Biochemist: The target is a DUF4031 domain-containing protein from Propionibacteriales, and the sequence here may be just one domain of it. DUF marks a domain of unknown function.
Target sequence: MTVYVDDYRTEARVGHLTARWSHLMADSVAELVAFAGRLGLQPAWLQDKPGGVHFDVTDPTRTEAIRLGAVPIRCRSEEWRRVVDEARQQHSGPRRPRRYPVEPG
The binder is an antibody Fv, with residues numbered sequentially along each chain.
Starting VH and VL: VH: EVKLVESGGGLVQPGGSRKLSCAASGFTFNDNGMAWVRQAPGKGPEWVAFIQRGLDIAYYADTVTGRFTISRENAKNTLYLEMSSLRSEDTAMYYCARLGSEPEIFFVFDYWGQGTSVTVSS VL: DVVMTQTPLSLPVSLGDQASISCRSSQSLLLKGEFNFLHWYLQKPGQSPKLLIYKASSRFSGVPDRFSGSGSGTDFTLKISRVEAEDLGVYFCSQALQLPYTFGGGTKLEIK

A model of the two together, with the target as the first chain:
Amino acid sequence: MTVYVDDYRTEARVGHLTARWSHLMADSVAELVAFAGRLGLQPAWLQDKPGGVHFDVTDPTRTEAIRLGAVPIRCRSEEWRRVVDEARQQHSGPRRPRRYPVEPG
Amino acid sequence: EVKLVESGGGLVQPGGSRKLSCAASGFTFNDNGMAWVRQAPGKGPEWVAFIQRGLDIAYYADTVTGRFTISRENAKNTLYLEMSSLRSEDTAMYYCARLGSEPEIFFVFDYWGQGTSVTVSS
Amino acid sequence: DVVMTQTPLSLPVSLGDQASISCRSSQSLLLKGEFNFLHWYLQKPGQSPKLLIYKASSRFSGVPDRFSGSGSGTDFTLKISRVEAEDLGVYFCSQALQLPYTFGGGTKLEIK
């Protein structure tokens, strides 16, 4: 049962916060939500999108996730594609062709 | 045993300031997000502020934004609430609350302190 | 904001009775069709709130099995199968799906 965080680390403004954002994903939604709770992310921030179910995390939160045992993965690596494919299968709505999780916001 | 002890309350005039403290023991303080929740006499609880574990990222209720600051000192196992520009509607019992972090107990205030009373009166 | 509405406001009982308390939210608290972010607390006289039930139906450590929670989405119920004197106080539901976290106004369980 594994939680993953990628290295997207792309600057964006979400609400009042400008930060670098990456994606927190997991083998199941239950694992993802539980791990996000340990980080203090709010349940409603869960992104349930055709590109994959994830939480958006800032660089500091990404670092804390890794300290808590999330597996860092490189964007567009073979490992990352496998993890994203699993996250896409967790989506509740109609599955659409998407290559990557969408940007925060 | 998990223990949260609030202090720093009392009587204060409108427009005044007050700093509350919450001493935590019985758990690894740095593992948990922490919150302040207040309760006016005869009313239900009202969430005031939340601070994430280890990151000092904080969120506030609209009723206190710009006037209150939540902070934590992990080395001292202490949570703080700095209150300024106090109003009569801020009169309440103020509780320190721990956000659960165990695998099945998350997004819930699993332990609360006994509270410290703040009265804003002229 | 998610509004939490409890009924009844006061629930007089005799010891040994079954009690039932309703909580309704203005928005669904169900995430991914699986997780209800609805919690129940008991505040005994002169005490702070204590967690009873989390995620609609899970009992917190040390909570007797006479307490049970049920419901999903917007409608939730707390039941006490046989009320004991230690159960008296004010019960609050709360949602933790999103900020601001919000609480119901309370239901006072009292001896008739």
Where on the target does it sit?

Structural biologist: Mostly on helices and the loops joining them. Target V29, A30, V33, A34 and G37 offer a small, greasy helical surface. Next to it comes the loop G40, L41 and Q42, then P43, A44 and W45. Charge lies around this: R38, E64 and R67 on helices, D48 on a strand, R95 and E103 in loops. Both the structures and the shifts in binding come from a computational model judging predicted interfaces; nothing here is measured.

Biochemist: The first trial pairs VH F107D, in CDR-H3, with VL F35Y, in CDR-L1. What do they do to the strength of the complex?

Structural biologist: They are predicted to weaken it greatly, so the parent sequence stays. In the parent, F107 rests against target G37, L41, Q42 and P43, and F35 against A30. The model cannot settle on a placement for either new side chain. A charged aspartate probably suits that largely apolar pocket poorly, but the trial doesn't separate the two substitutions.

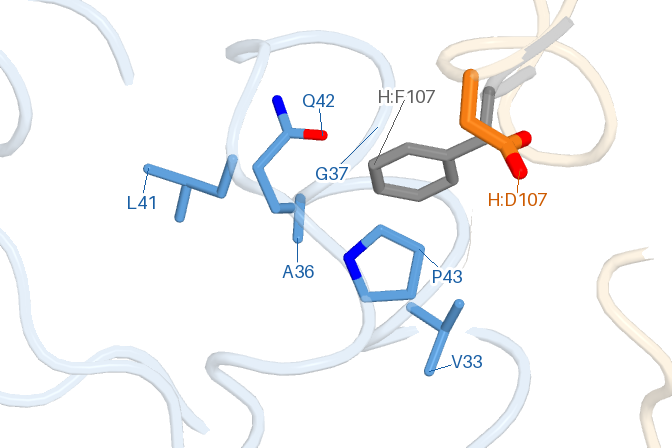
VH F107D laid onto the earlier design's pose, with the old side chain gray, the new one orange and target V33, A36, G37, L41, Q42 and P43 blue. Only one of the repeated predictions is pictured each time, with dashes for its possible hydrogen bonds; the description keeps to bonds found in a majority of the models.

Biochemist: Next is VL F37M, also in CDR-L1. Is this variant a weaker or stronger partner for the target?

Structural biologist: Weaker, by prediction, and the parent sequence is kept. F37 lies against target P43, while M37 only grazes it, and VL L97 lets go of P43 too. New contacts with V33 and V53 from neighboring residues don't make up for this. Losing an aromatic ring beside a proline is a likely reason.

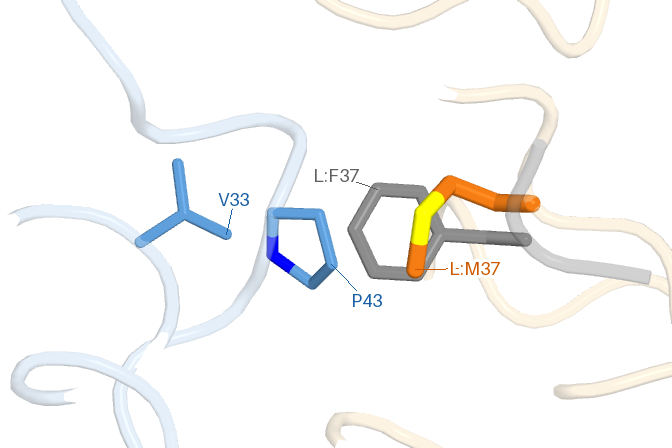
VL F37M beside target V33 and P43.

Biochemist: Now VH Q52R, in CDR-H2, together with VL K32E, in CDR-L1. Compared with the parent sequence, has this version improved binding?

Structural biologist: Yes, predicted binding improves, and the pair becomes the new parent sequence. Q52 bonds to the backbone of target G40; R52 bonds instead to the backbone of L39 and also to T61. The change at 32 is harder to read: K32 has a salt bridge with D48, whereas E32 sits near D48 with the same charge, still touching V29 and L46. The arginine's longer reach may help, but neither substitution can take the credit alone.

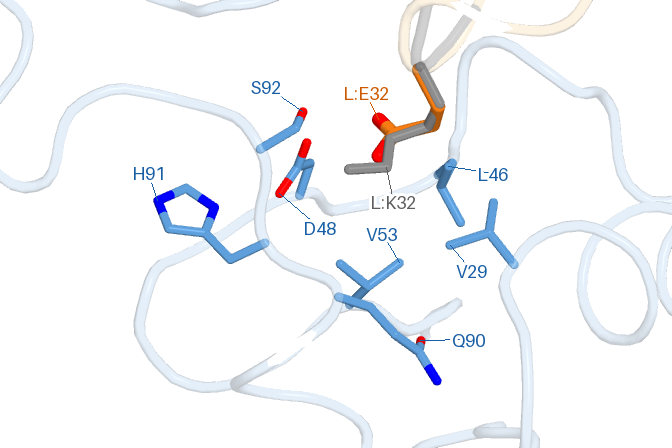
VL K32E among target V29, L46, D48, V53, Q90, H91 and S92.

Biochemist: VH Y59H comes next, in CDR-H2. Does it represent an improvement in binding to the target?

Structural biologist: No; predicted binding is neither better nor worse, and the parent sequence stands. Y59 sits against target W45. H59 does the same and adds P104, while nearby R52 gains E103 but loses its bond to the L39 backbone. Both side chains are aromatic, which may be why the swap is tolerated.

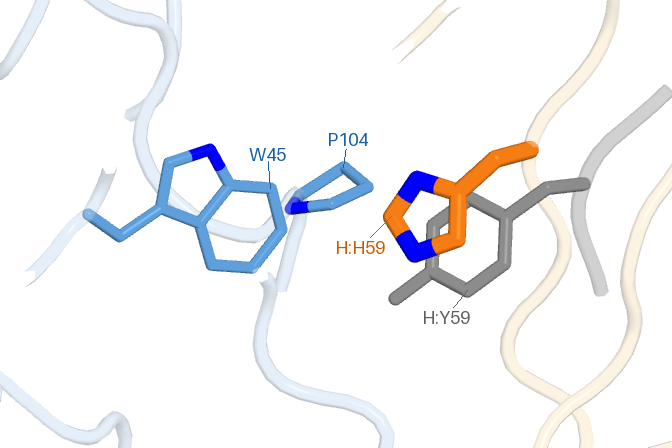
VH Y59H near target W45 and P104.

Biochemist: Two CDR-L1 substitutions follow, VL L31I and VL F37V. Do they confer improved recognition of the target?

Structural biologist: No, recognition is predicted to worsen, so they are dropped. I31 keeps target P43 but trades L46 for V33. V37 loses the hold on P43 that F37 had, and VH F107 comes away from L41 and Q42. Valine's small size may leave position 37 short of reach, though the two changes aren't separated.

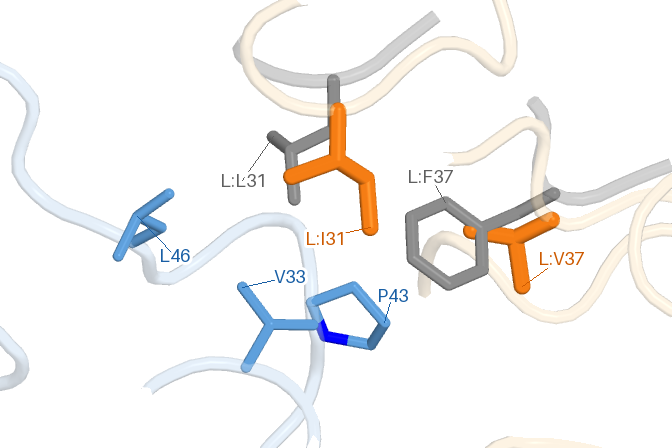
VL L31I and F37V with target V33, P43 and L46.

Biochemist: Please explain what VH R53Q with VH G54D, both in CDR-H2, does to the binding of the binder.

Structural biologist: It impairs binding severely, according to the model, and the parent sequence is retained. R53 has a salt bridge with target E64 and covers L68, despite lying near the like-charged R38 and R67. Q53 has only a bond to the R38 backbone. D54 pairs with R67 but also crowds E64 with matching charge. Loss of the arginine's charge is a plausible cause, with D54's share unknown.

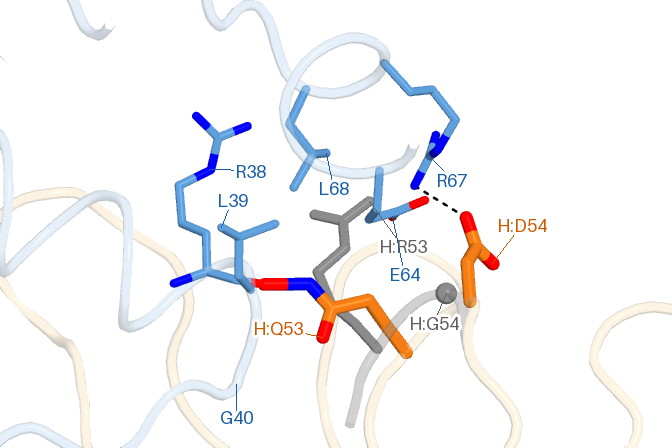
VH R53Q and G54D around target R38, L39, G40, E64, R67 and L68.

Biochemist: What do VH F29V, in CDR-H1, and VH E102G, in CDR-H3, do to the strength of the complex?

Structural biologist: Together they are predicted to strengthen it, and both are carried into the parent sequence. Yet neither position has a lasting contact with the target before or after, so the contacts don't explain the gain or show which change matters.

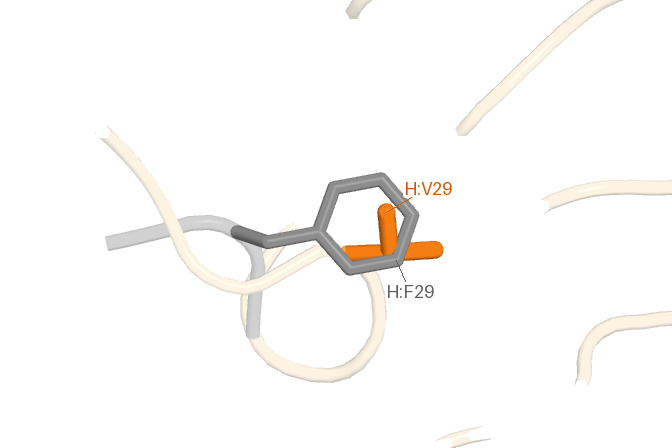
VH F29V, with no target residue close enough to be drawn.

Biochemist: Then VH I57T, in CDR-H2, with VL E32V, in CDR-L1. Is this variant a weaker or stronger partner?

Structural biologist: Weaker, it appears from the model, and the parent sequence is unchanged. I57 merely brushes target E103, and T57 loses even that. E32 touches V29, L46 and D48; V32 keeps V29 and D48 but misses L46. The shorter, uncharged valine may fill this spot less well, though the trial can't say which substitution does the harm.

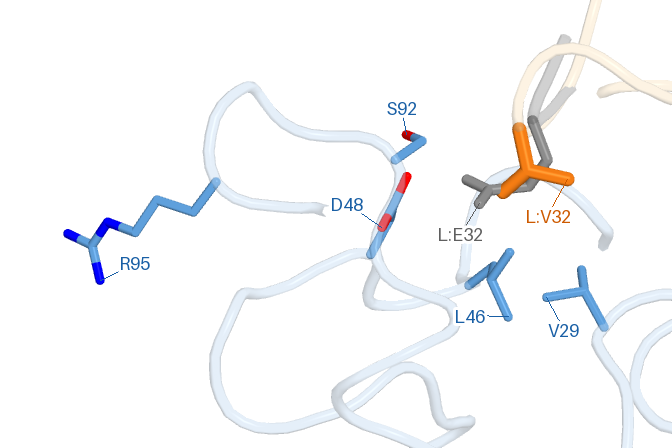
VL E32V near target V29, L46, D48, S92 and R95.

Biochemist: Back in CDR-H3, with VH F106E and VH F107W. Compared with the parent sequence, has binding improved?

Structural biologist: No, predicted binding declines sharply, and neither is kept. F106 lies on target A34; E106 still reaches it, along with G37 and R38. W107 holds most of F107's contacts, loses Q42, and gains A36 and a bond to the L41 backbone. So the contact list looks full, yet the result is poor. A charged group against alanine and glycine is one possible cost.

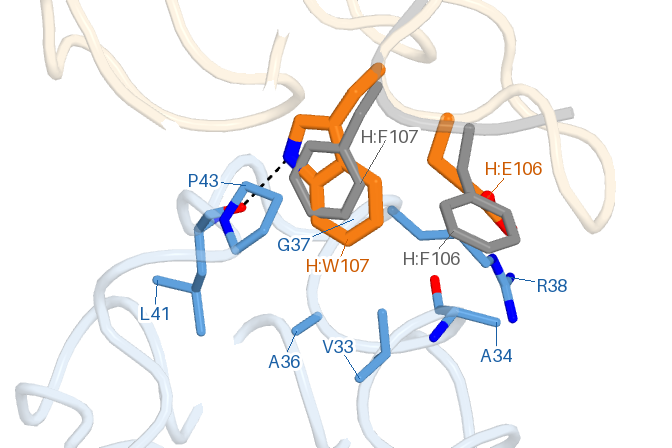
VH F107W and F106E with target V33, A34, A36, G37, R38, L41 and P43.

Biochemist: VH R52Q, in CDR-H2, is next, joined by VL E32Y, in CDR-L1. Does that represent an improvement?

Structural biologist: No, it is a large predicted regression, and the parent sequence remains. R52 bonds to the L39 backbone and to target T61, and forms a salt bridge with E103. Q52 keeps only the first of these, as it has no charge to offer E103. Y32 gains S92 and a bond to the Q90 backbone but gives up L46. The two effects can't be divided.

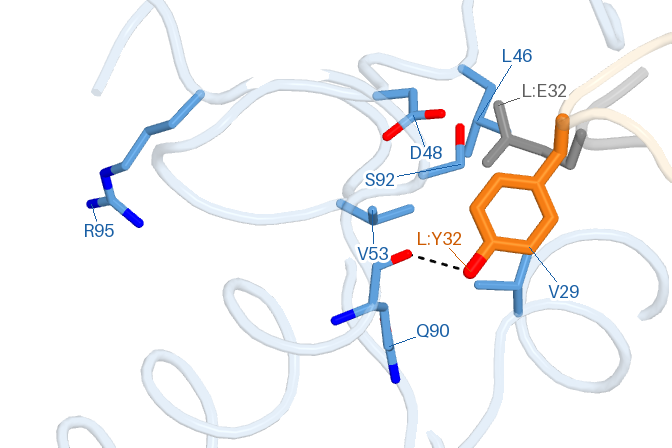
VL E32Y among target V29, L46, D48, V53, Q90, S92 and R95.

Biochemist: VH F107N stands alone in CDR-H3. Does it confer improved recognition of the target?

Structural biologist: Yes, recognition is predicted to improve, and N107 joins the parent sequence. F107 touches target V33, G37, L41, Q42 and P43. N107 keeps only P43 but bonds to the L41 backbone. Around it, the backbone of VH S101 bonds to R38, VH F106 reaches G37 and VL F37 reaches V33. A small, polar, uncharged side chain may fit here while letting its neighbors settle closer.

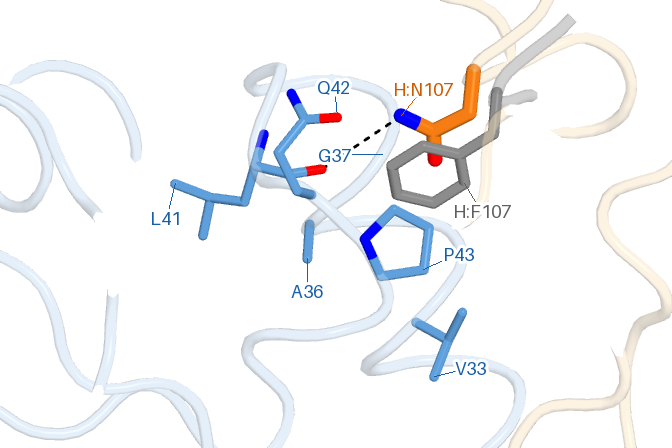
VH F107N facing target V33, A36, G37, L41, Q42 and P43.

Biochemist: Explain what VH N32H, in CDR-H1, and VH S101D, in CDR-H3, do to binding.

Structural biologist: They leave it about unchanged in the model, so the parent sequence stays. Position 32 has no lasting target contact either way. At 101, the serine's backbone bond to target R38 gives way to a salt bridge from the aspartate. One favorable contact probably stands in for the other.

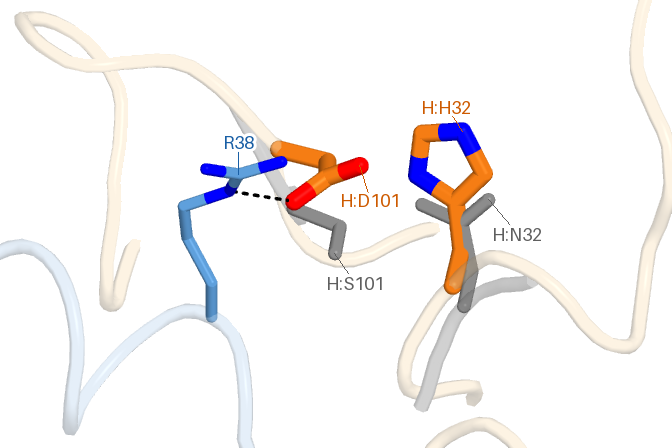
VH S101D and N32H, with target R38.

Biochemist: What do VH F106V, in CDR-H3, and VL E32D, in CDR-L1, do to the strength of the complex?

Structural biologist: They are predicted to weaken it greatly, and the parent sequence is kept. F106 covers target A34 and G37, while E32 touches V29 and L46 and pairs with R95, despite D48 nearby. The model finds no reliable position for either replacement. Both are smaller than what they replace, so lost reach is a fair guess, but the blame can't be apportioned.

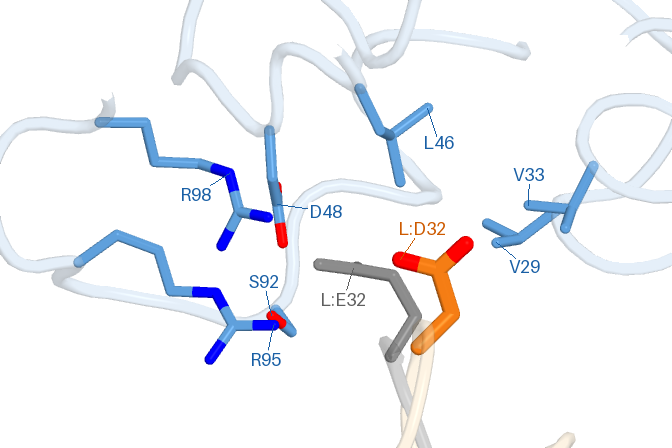
VL E32D laid onto the earlier design's pose, with target V29, V33, L46, D48, S92, R95 and R98.

Biochemist: VH S101D now appears by itself. Is it a weaker or stronger partner?

Structural biologist: Apparently neither, as modelled, and the parent sequence holds. Here D101 only skims target R38, with no salt bridge, and F106 loses G37. The aspartate's pairing with R38 is evidently not dependable, which may be why it brings no gain.

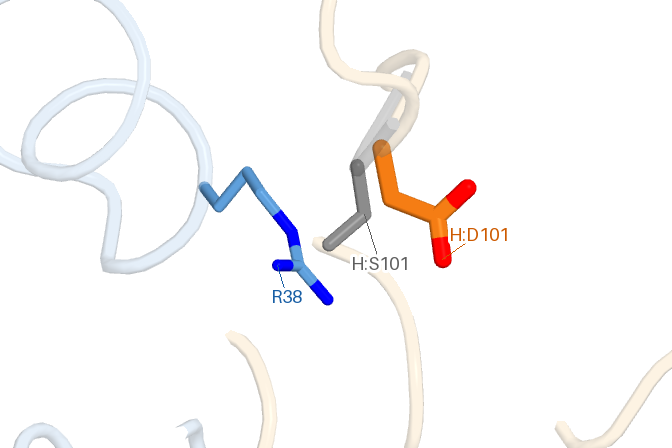
VH S101D beside target R38.

Biochemist: VH F50Y is in CDR-H2. Compared with the parent sequence, has binding improved?

Structural biologist: No, predicted binding is on a par, and F50 stays. F50 has only slight contact with target G40 and Q42, while Y50 bonds to the G40 backbone. That added bond might be offset by the cost of burying a polar group.

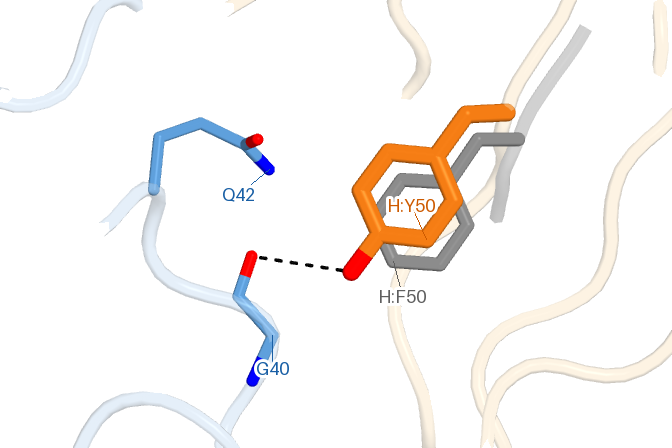
VH F50Y near target G40 and Q42.

Biochemist: And VH S101D with VL S58N, in CDR-L2: does this pair represent an improvement?

Structural biologist: No; the model puts binding at about the same level, and the parent sequence is not replaced. D101 has its salt bridge with target R38 again, in place of the serine's backbone bond. Position 58 has no lasting target contact with either residue, so little change there is unsurprising.

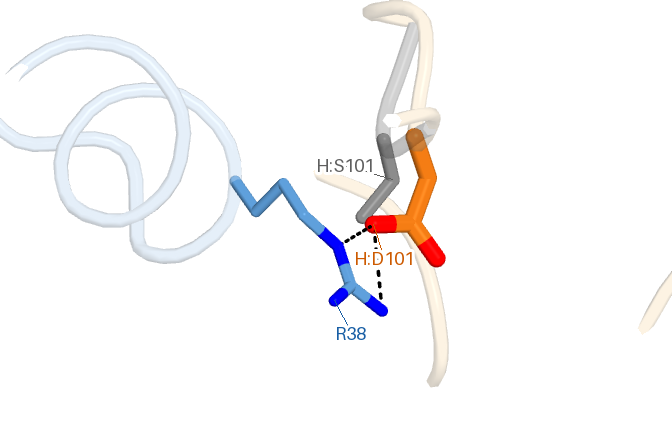
VH S101D with target R38.

Biochemist: Which design finishes as the best?

Structural biologist: The one carrying VH F29V, Q52R, E102G and F107N with VL K32E. It is predicted to bind far better than the start, with a confidently modelled interface, though whether it truly binds is unknown.
Final VH and VL: VH: EVKLVESGGGLVQPGGSRKLSCAASGFTVNDNGMAWVRQAPGKGPEWVAFIRRGLDIAYYADTVTGRFTISRENAKNTLYLEMSSLRSEDTAMYYCARLGSGPEIFNVFDYWGQGTSVTVSS VL: DVVMTQTPLSLPVSLGDQASISCRSSQSLLLEGEFNFLHWYLQKPGQSPKLLIYKASSRFSGVPDRFSGSGSGTDFTLKISRVEAEDLGVYFCSQALQLPYTFGGGTKLEIK

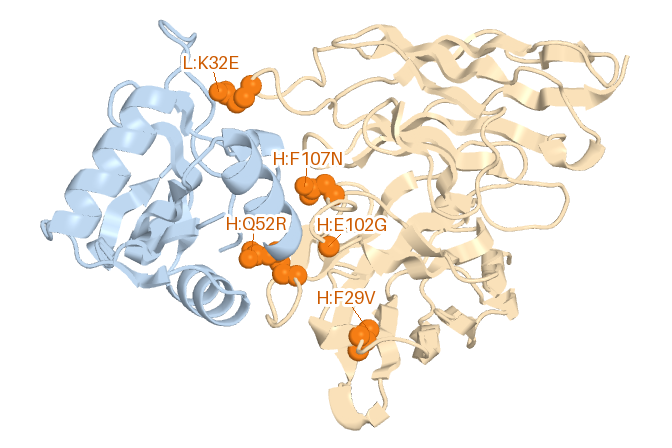
The whole final complex, target pale blue and binder pale orange, with the side chains that differ from the start as orange spheres.

Biochemist: So what does this target want from a binder?

Structural biologist: The predictions favor a large aromatic at VH 106 against target A34 and G37; glutamate and valine both fare badly there, though each has a partner substitution. They also favor an aromatic at VL 37 by P43: methionine alone weakens the complex, and valine does no better in a pair. VH 107 prefers a small, neutral, polar residue. Asparagine gains on its own, while aspartate and tryptophan fail in pairs.

Biochemist: And the charged positions?

Structural biologist: Arginine looks best at VH 52, near T61 and E103, and at VH 53, facing E64. Glutamate is favored at VL 32, where valine, tyrosine and aspartate all accompany losses. Each of those lessons rests on paired changes, so hold them loosely. VH 50, 59 and 101 tolerate the swaps tried. The gain from VH F29V and E102G remains unexplained. Above all, the predictions advise against putting a negative charge on the greasy helical patch, or trimming the side chains that cover it, without checking the whole interface: a longer contact list doesn't guarantee a stronger predicted complex.